The starting design is a nanobody of 124 residues, modelled against an ArsR family transcriptional regulatory protein from Gloeobacterales, or possibly one domain of it. All structures and binding changes here come from computation, not experiment.

Target: MDVQSDYEQRARAFMALSDPTRLQIVELLGSGGESSTSEVAERLGISLPLACHHTKLLVDVGLINKRKEGQTKYVSLNQGLLNALLASLSGRAAR

Starting nanobody: QVQLVESGGGLVQAGGSLRLSCAASRRTGSIFAVAWFRQAPGKEREFVAKIHPAFDYTTYGDSVKGRFTISRDKGKNTVYLQMDSLKPEDTAVYYCAASLKNPIYDRPEDYDYWGQGTQVTVSS

Folding the sequences together gives this model.
């Protein structure tokens, strides 16, 4: 848990945001709240496997939370972690 | 391999406070999250709190929200759990755990490394 590890983790989070589809997913979840991965696919006009791929990349870095209910996977924006990531560039802590 | 060592457990009266420490012995590699879990007699391990060190972002289990605070010391490679307003129900063995990946569901299976545990006993 050292400073170099912190920069590596932040860099991975920014890399996950560096994609047009993933920016759209973040925006969709930020405005519309929690959604199933099928709903994400529908709203973006992409295949379910592609939506699952993109959401997984965002989940892997913590920007999206995932929960299961039965067989359905739901995703939501982790607004607190996103704000903390952005604040790390300005020298401000989220909240 | 990461080795985690908890300390700071003990006996305390209800309403009291205690601070647990989790020291990591390894400095290389990327740790994504550090969490505290607890296990009361006859129960499964319960998620208590998590910190994402790179973001100083914290989350808490519902039963401890508002009473416990997880934090870290960047200089000492150490994570702390400040436990205030302790209740007899908080009596448990407290475990420090670390994950190299996002622990998506905050279940014990989502964490890669575990400490040996430290006993916290809260008396009436």
């Amino acid at each position: 848990m050292d400073v170099q590890s912190d920069y590596e983790q932040r860099a991975r989070a920014f890399m996950a945001l560096s994609d047009p589809t993933r920016l759209q997913i973040v925006e969709l979840l930020g405005s519309g709240g929690e959604s199933s991965t099928s709903e994400v696919a529908e709203r973006l006009g992409i295949s379910l496997p592609l939506a699952c791929h993109h959401t997984k990349l965002l989940v892997d870095v913590g920007l999206i939370n995932k929960r299961k209910e039965g067989q359905t996977k739901y995703v939501s924006l982790n607004q607190g972690l996103l704000n903390a990531l952005l604040a790390s560039l300005s020298g401000r802590a989220a909240r | 391999q990461v080795q985690l060592v908890e300390s700071g457990g003990g006996l305390v009266q209800a309403g009291g406070s205690l601070r647990l420490s989790c020291a990591a012995s390894r400095r290389t590699g990327s740790i994504f999250a550090v969490a505290w879990f607890r296990q009361a007699p006859g129960k499964e391990r319960e998620f208590v709190a998590k910190i994402h060190p790179a973001f100083d972002y914290t989350t808490y289990g519902d039963s401890v929200k508002g009473r416990f605070t997880i934090s870290r010391d960047k200089g000492k490679n150490t994570v702390y759990l400040q436990m205030d307003s302790l209740k007899p129900e908080d009596t448990a063995v407290y475990y420090c755990a670390a994950s190299l990946k996002n622990p998506i569901y905050d279940r014990p299976e989502d964490y890669d490394y575990w400490g040996q545990g430290t006993q916290v006993t809260v008396s009436s």

Residues are numbered sequentially along each chain, with no antibody scheme. CDR1 and nearby framework residues gather around target M1 and the helix that follows it. CDR2 spans that helix and a second one bearing target L81 and L85, while CDR3 reaches target V59, D60 and K66. This design is the first lead, and a lead stays in place until a variant betters it.

## Variant 1: A54Y

Binder A54, in CDR2, packs against target D6 and Q9 and forms a backbone hydrogen bond with R10. Carrying A54Y, the binder is predicted to be greatly impaired in binding relative to the current lead. No reliable pose emerges, probably because a tyrosine ring cannot fit so close to the helix.

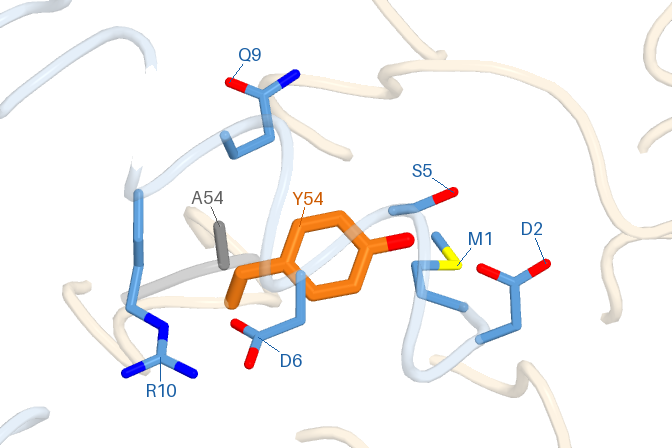
A54Y near target D6, Q9 and R10, with the old side chain gray, the new one orange and target residues blue. These views use one predicted model apiece and draw its polar contacts as dashes; the text follows the consensus of the predictions, so the two can differ.

## Variant 2: V34I + F55A + N102L

Binder V34 touches target M1, F55 lies against R10, A13, L81 and L85, and N102 contacts D60 and hydrogen-bonds to the V59 backbone. The predicted affinity conferred by V34I + F55A + N102L trails far behind that of the current lead. The pose is uncertain. Lost hydrophobic bulk at 55 is a plausible cause, though it is not tested alone.

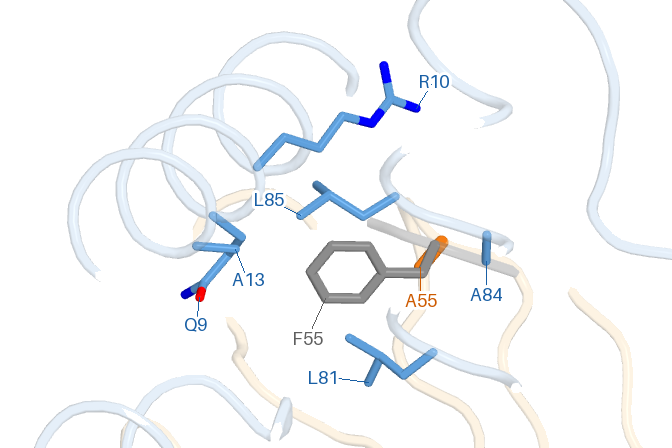
F55A laid onto the earlier pose, near target R10, A13, L81 and L85.

## Variant 3: S30P + I31L + Y57W

Binder S30 hydrogen-bonds to target Q9 and R12, I31 touches M1, and Y57 hydrogen-bonds to N78 while resting on G80 and L81. The S30P + I31L + Y57W variant is expected to bind less strongly than the current lead. It has no dependable pose. Proline removes a hydroxyl and tryptophan adds bulk, but the effects cannot be separated.

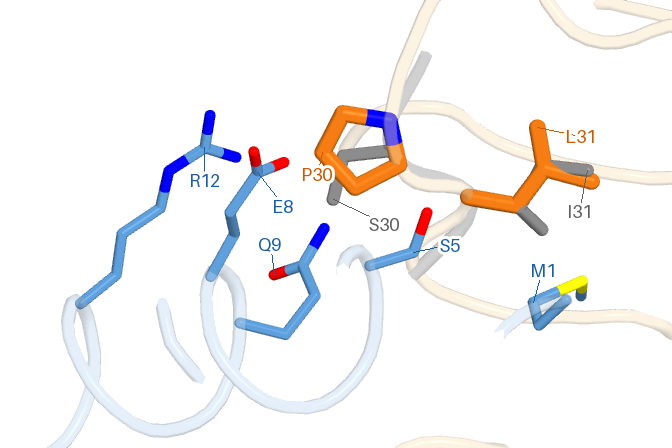
S30P and I31L near target M1, Q9 and R12.

## Variant 4: F55M

Binder F55 bridges the two target helices, from R10 and A13 to L81 and L85. Predicted affinity after F55M stands above that of the current lead, and the mutation is carried forward. Methionine keeps target R10, L81 and L85 and trades A13 for A84, although binder S30 loses its hydrogen bond to target R12. A flexible hydrophobic chain may fit this surface better than a rigid ring.

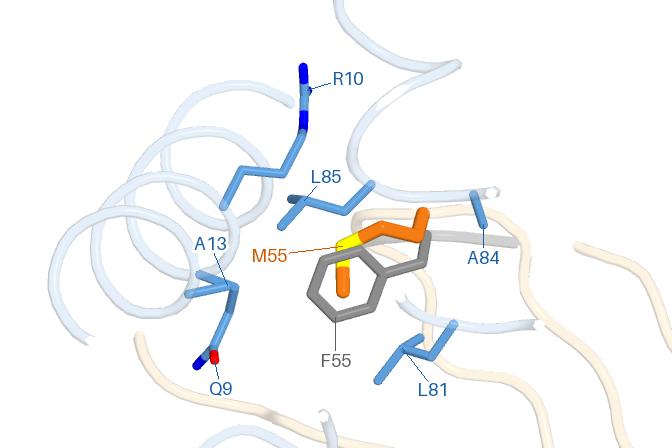
F55M among target R10, A13, L81, A84 and L85.

## Variant 5: S30Y + H52L + A54G

Binder S30 now only grazes the target's first helix, H52 rests on target L81, and A54 sits against D6, Q9 and R10. Carrying S30Y + H52L + A54G, the binder is computed to be improved in binding, and this variant becomes the current lead.

Binder Y30 lies across target E8, Q9 and R12, L52 retains L81, and the G54 backbone hydrogen-bonds to both Q9 and R10. Target Q9 also gains a backbone hydrogen bond with binder F32 and contact with M55, while binder R72 loses a hydrogen bond to the target's M1 backbone. Glycine may let the loop settle closer while tyrosine covers more helix, but no mutation earns the credit alone.

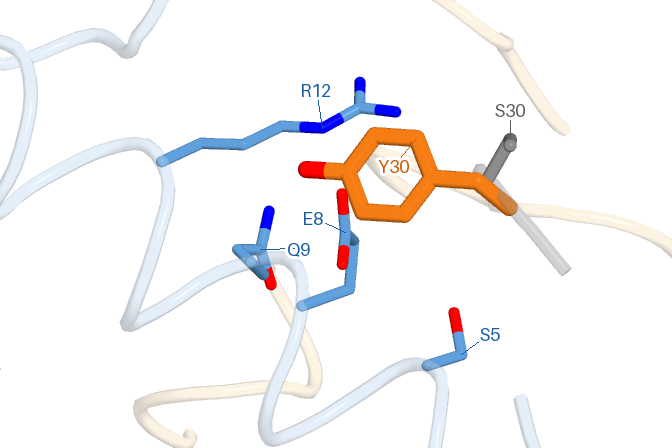
S30Y beside target E8, Q9 and R12.

## Variant 6: G54N + Y57S + N102R

Binder G54 holds target Q9 and R10 through its backbone, Y57 contacts N78, G80, L81 and A84, and N102 hydrogen-bonds to the V59 backbone. The affinity conferred by G54N + Y57S + N102R is predicted to fall far short of the current lead's. No convincing pose is found. Crowding at 54 and loss of the ring at 57 could both contribute.

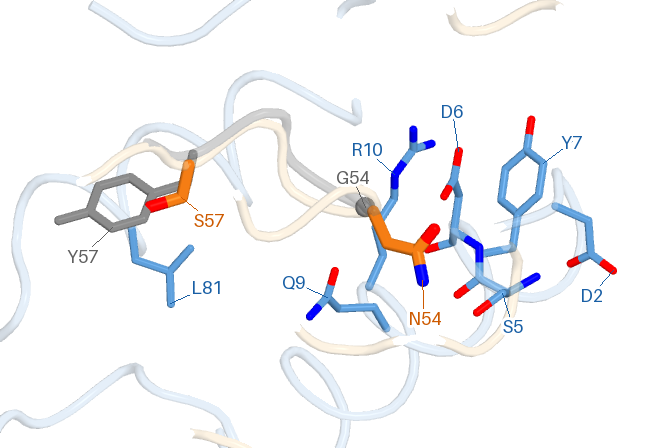
G54N and Y57S laid onto the earlier pose, near target D6, Q9, R10 and L81.

## Variant 7: P53I

Binder P53, in CDR2, packs against target M1. In the model, the P53I variant binds much less strongly than the current lead. Isoleucine touches target M1 and S5, and binder K74 gains a salt bridge to target D6, but binder G54 loses its hydrogen bond to target R10. Proline probably shapes the loop so that the neighbouring backbone meets the helix.

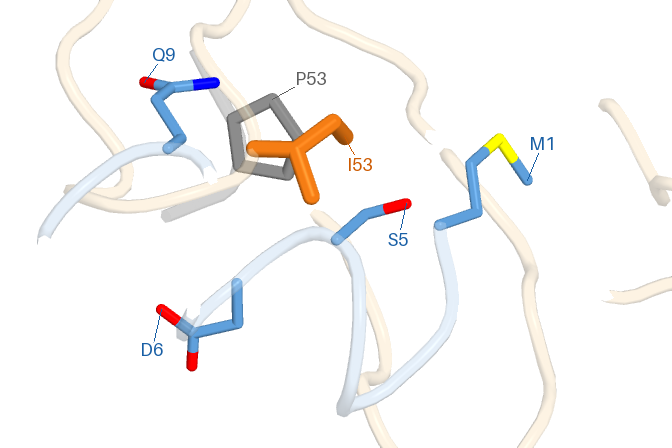
P53I near target M1, S5, D6 and Q9.

## Variant 8: T28M + I31N + L52Y

Binder T28 has no persistent target contact, I31 brushes target M1, S5 and Q9, and L52 rests on L81. Computed affinity after T28M + I31N + L52Y stands far below that of the current lead. The pose is unresolved. Tyrosine may be too large at 52, though either CDR1 mutation could also be responsible.

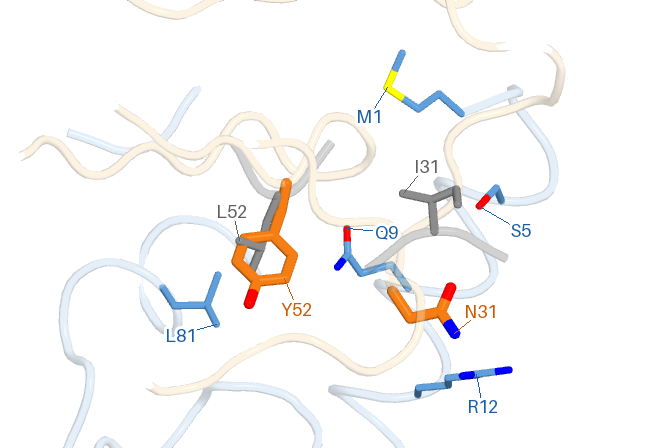
L52Y and I31N laid onto the earlier pose, near target M1, S5, Q9 and L81.

## Variant 9: Y105W

Binder Y105, in CDR3, lightly touches target K66 and K68. Carrying Y105W, the binder is predicted to be essentially unchanged in binding, so the lead keeps tyrosine. Tryptophan packs against target K66 and R67, but extra contact with these flexible side chains at the edge of the site seems to add little.

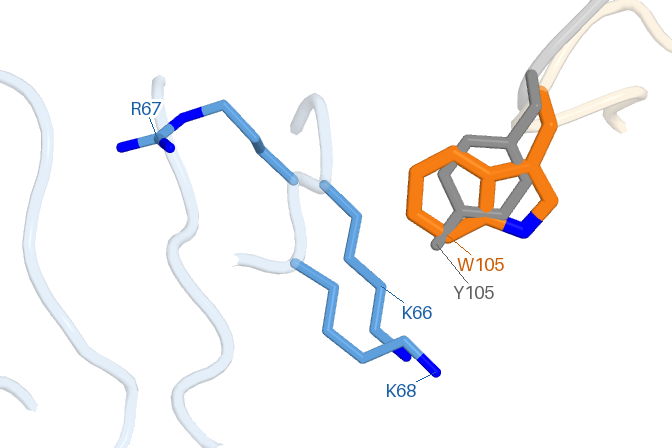
Y105W beside target K66, R67 and K68.

## Variant 10: G54K

Binder G54 meets target Q9 and R10 through backbone hydrogen bonds. The modelled affinity conferred by G54K trails the current lead's by a wide margin, and no reliable pose remains. Although lysine could in principle pair with target D6, there is probably no room for it.

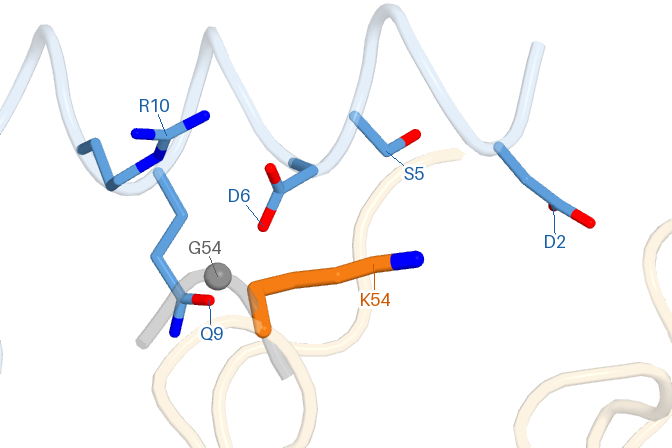
G54K near target D6, Q9 and R10.

## Variant 11: Y57N

Binder Y57 hydrogen-bonds to target N78 and covers G80, L81 and A84. The Y57N variant is expected to bind far less strongly than the current lead. Asparagine keeps the hydrogen bond and target L81 but gives up G80 and A84. Binder L52 and M55 lose target L81 and A84 respectively, and new contacts from binder Y105 to target R67 and K68 do not compensate. The ring appears to support the whole hydrophobic cluster.

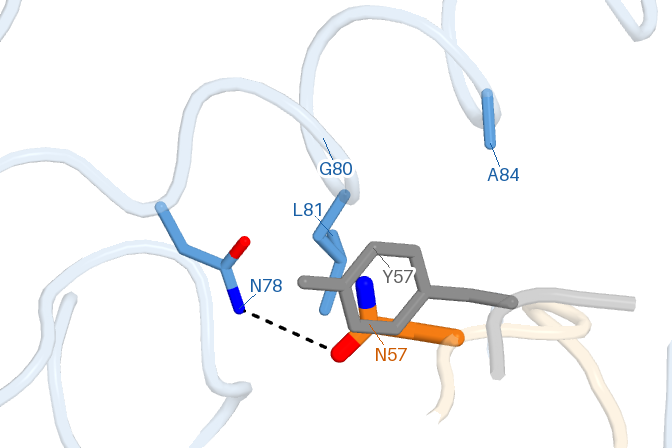
Y57N near target N78, G80, L81 and A84.

## Variant 12: T28S + L52E + Y105Q

Binder T28 makes no steady contact, L52 packs against target L81, and Y105 skims K66 and K68. Predicted affinity after T28S + L52E + Y105Q stands far below that of the current lead. Binder S28 and Q105 have no lasting contacts, E52 only grazes target Q9 and L81, and binder V79 loses target M1. A charge beside the hydrophobic patch is a likely cause, though it is not isolated.

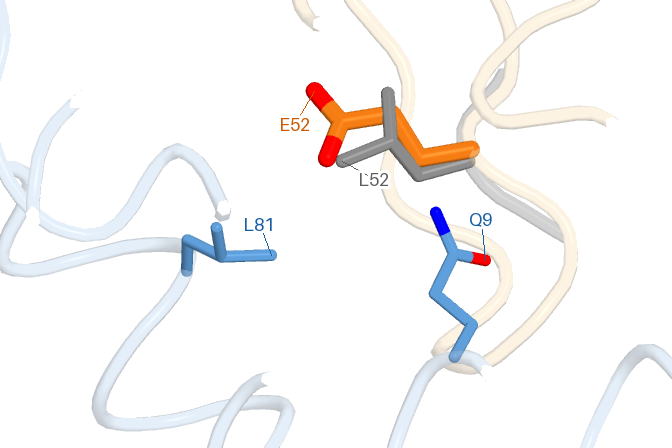
L52E near target Q9 and L81.

## Variant 13: G54S

Binder G54 lies with its backbone against target Q9 and R10. Carrying G54S, the binder is computed to be severely impaired in binding relative to the current lead. Serine touches target D6 and hydrogen-bonds to Q9, but the bond to R10 disappears. Binder M55 and V79 also lose target A84 and M1 respectively. Even this small side chain seems to displace the loop.

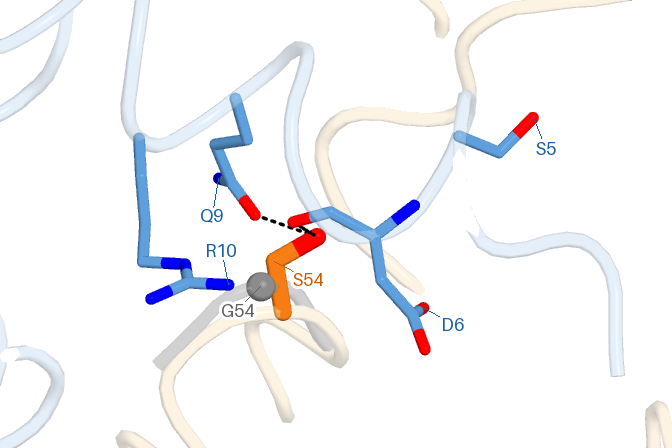
G54S against target D6, Q9 and R10.

## Variant 14: Y57F

Binder Y57 offers a hydrogen bond to target N78 and a ring to G80, L81 and A84. The predicted affinity conferred by Y57F roughly equals that of the current lead, which keeps tyrosine. Phenylalanine packs against target N78, G80 and L81 without the hydrogen bond, and binder V79 loses target M1. Set beside Y57N, this suggests that the ring matters more than the hydroxyl.

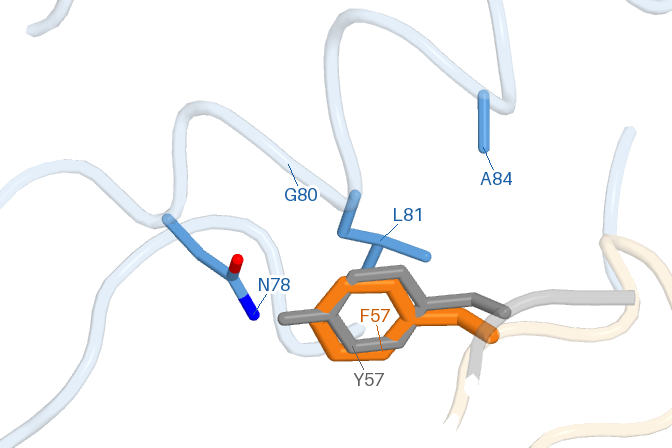
Y57F near target N78, G80, L81 and A84.

## Variant 15: I31L + P53E + Y57F

Binder I31 grazes target M1, S5 and Q9, P53 touches M1, and Y57 covers the patch around L81. The I31L + P53E + Y57F variant is predicted to bind much less strongly than the current lead. Its pose is uncertain. Since Y57F alone is tolerated, suspicion falls on the other mutations, especially P53E, which removes the proline and puts an acid near target D6.

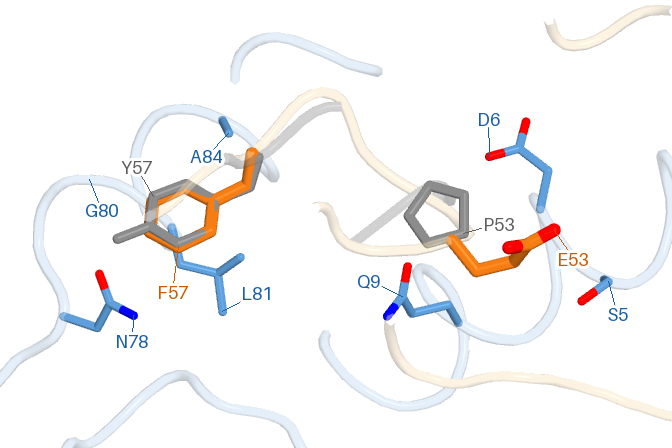
Y57F and P53E near target S5, D6, N78 and L81.

## Variant 16: F32V

Binder F32, in CDR1, packs against target V61 and forms a backbone hydrogen bond with Q9. Modelled affinity after F32V stands far below that of the current lead. No trustworthy pose is found. Valine is probably too short to reach target V61, and its branching may disturb the loop.

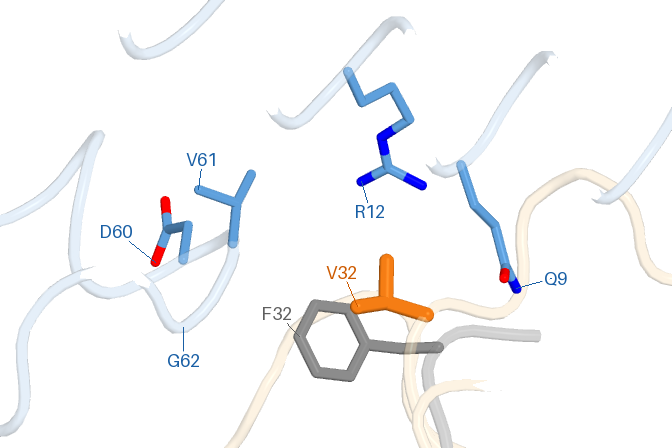
F32V near target Q9, R12 and V61.

## The final design

The best design is variant 5, which carries S30Y + H52L + A54G + F55M. It is predicted to bind far better than the starting nanobody, with moderate confidence in the modelled interface.

Final nanobody: QVQLVESGGGLVQAGGSLRLSCAASRRTGYIFAVAWFRQAPGKEREFVAKILPGMDYTTYGDSVKGRFTISRDKGKNTVYLQMDSLKPEDTAVYYCAASLKNPIYDRPEDYDYWGQGTQVTVSS

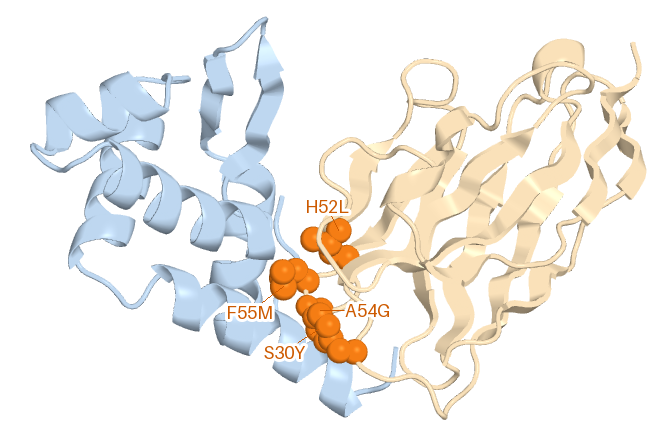
The final complex, with the target pale blue, the binder pale orange and side chains that differ from the start as orange spheres.

## What the target wants

The predictions favor a binder that presses its backbone against target Q9 and R10, with glycine at 54 and proline at 53. Around target L81, they favor a hydrophobic cluster of binder L52, M55 and a tyrosine or phenylalanine at 57. In CDR1, they support keeping F32 against target V61 and Y30 across E8, Q9 and R12, although Y30, like L52, is introduced only in combination. The salt bridge from binder R72 to target D6 and the CDR3 contacts with target V59 persist, but their contributions are not isolated.

The changes to avoid are adding a side chain at binder 54, replacing P53, shrinking the rings at 32 or 57 and, less certainly, placing charge or extra bulk at 52. A larger ring at 105 brings no predicted gain.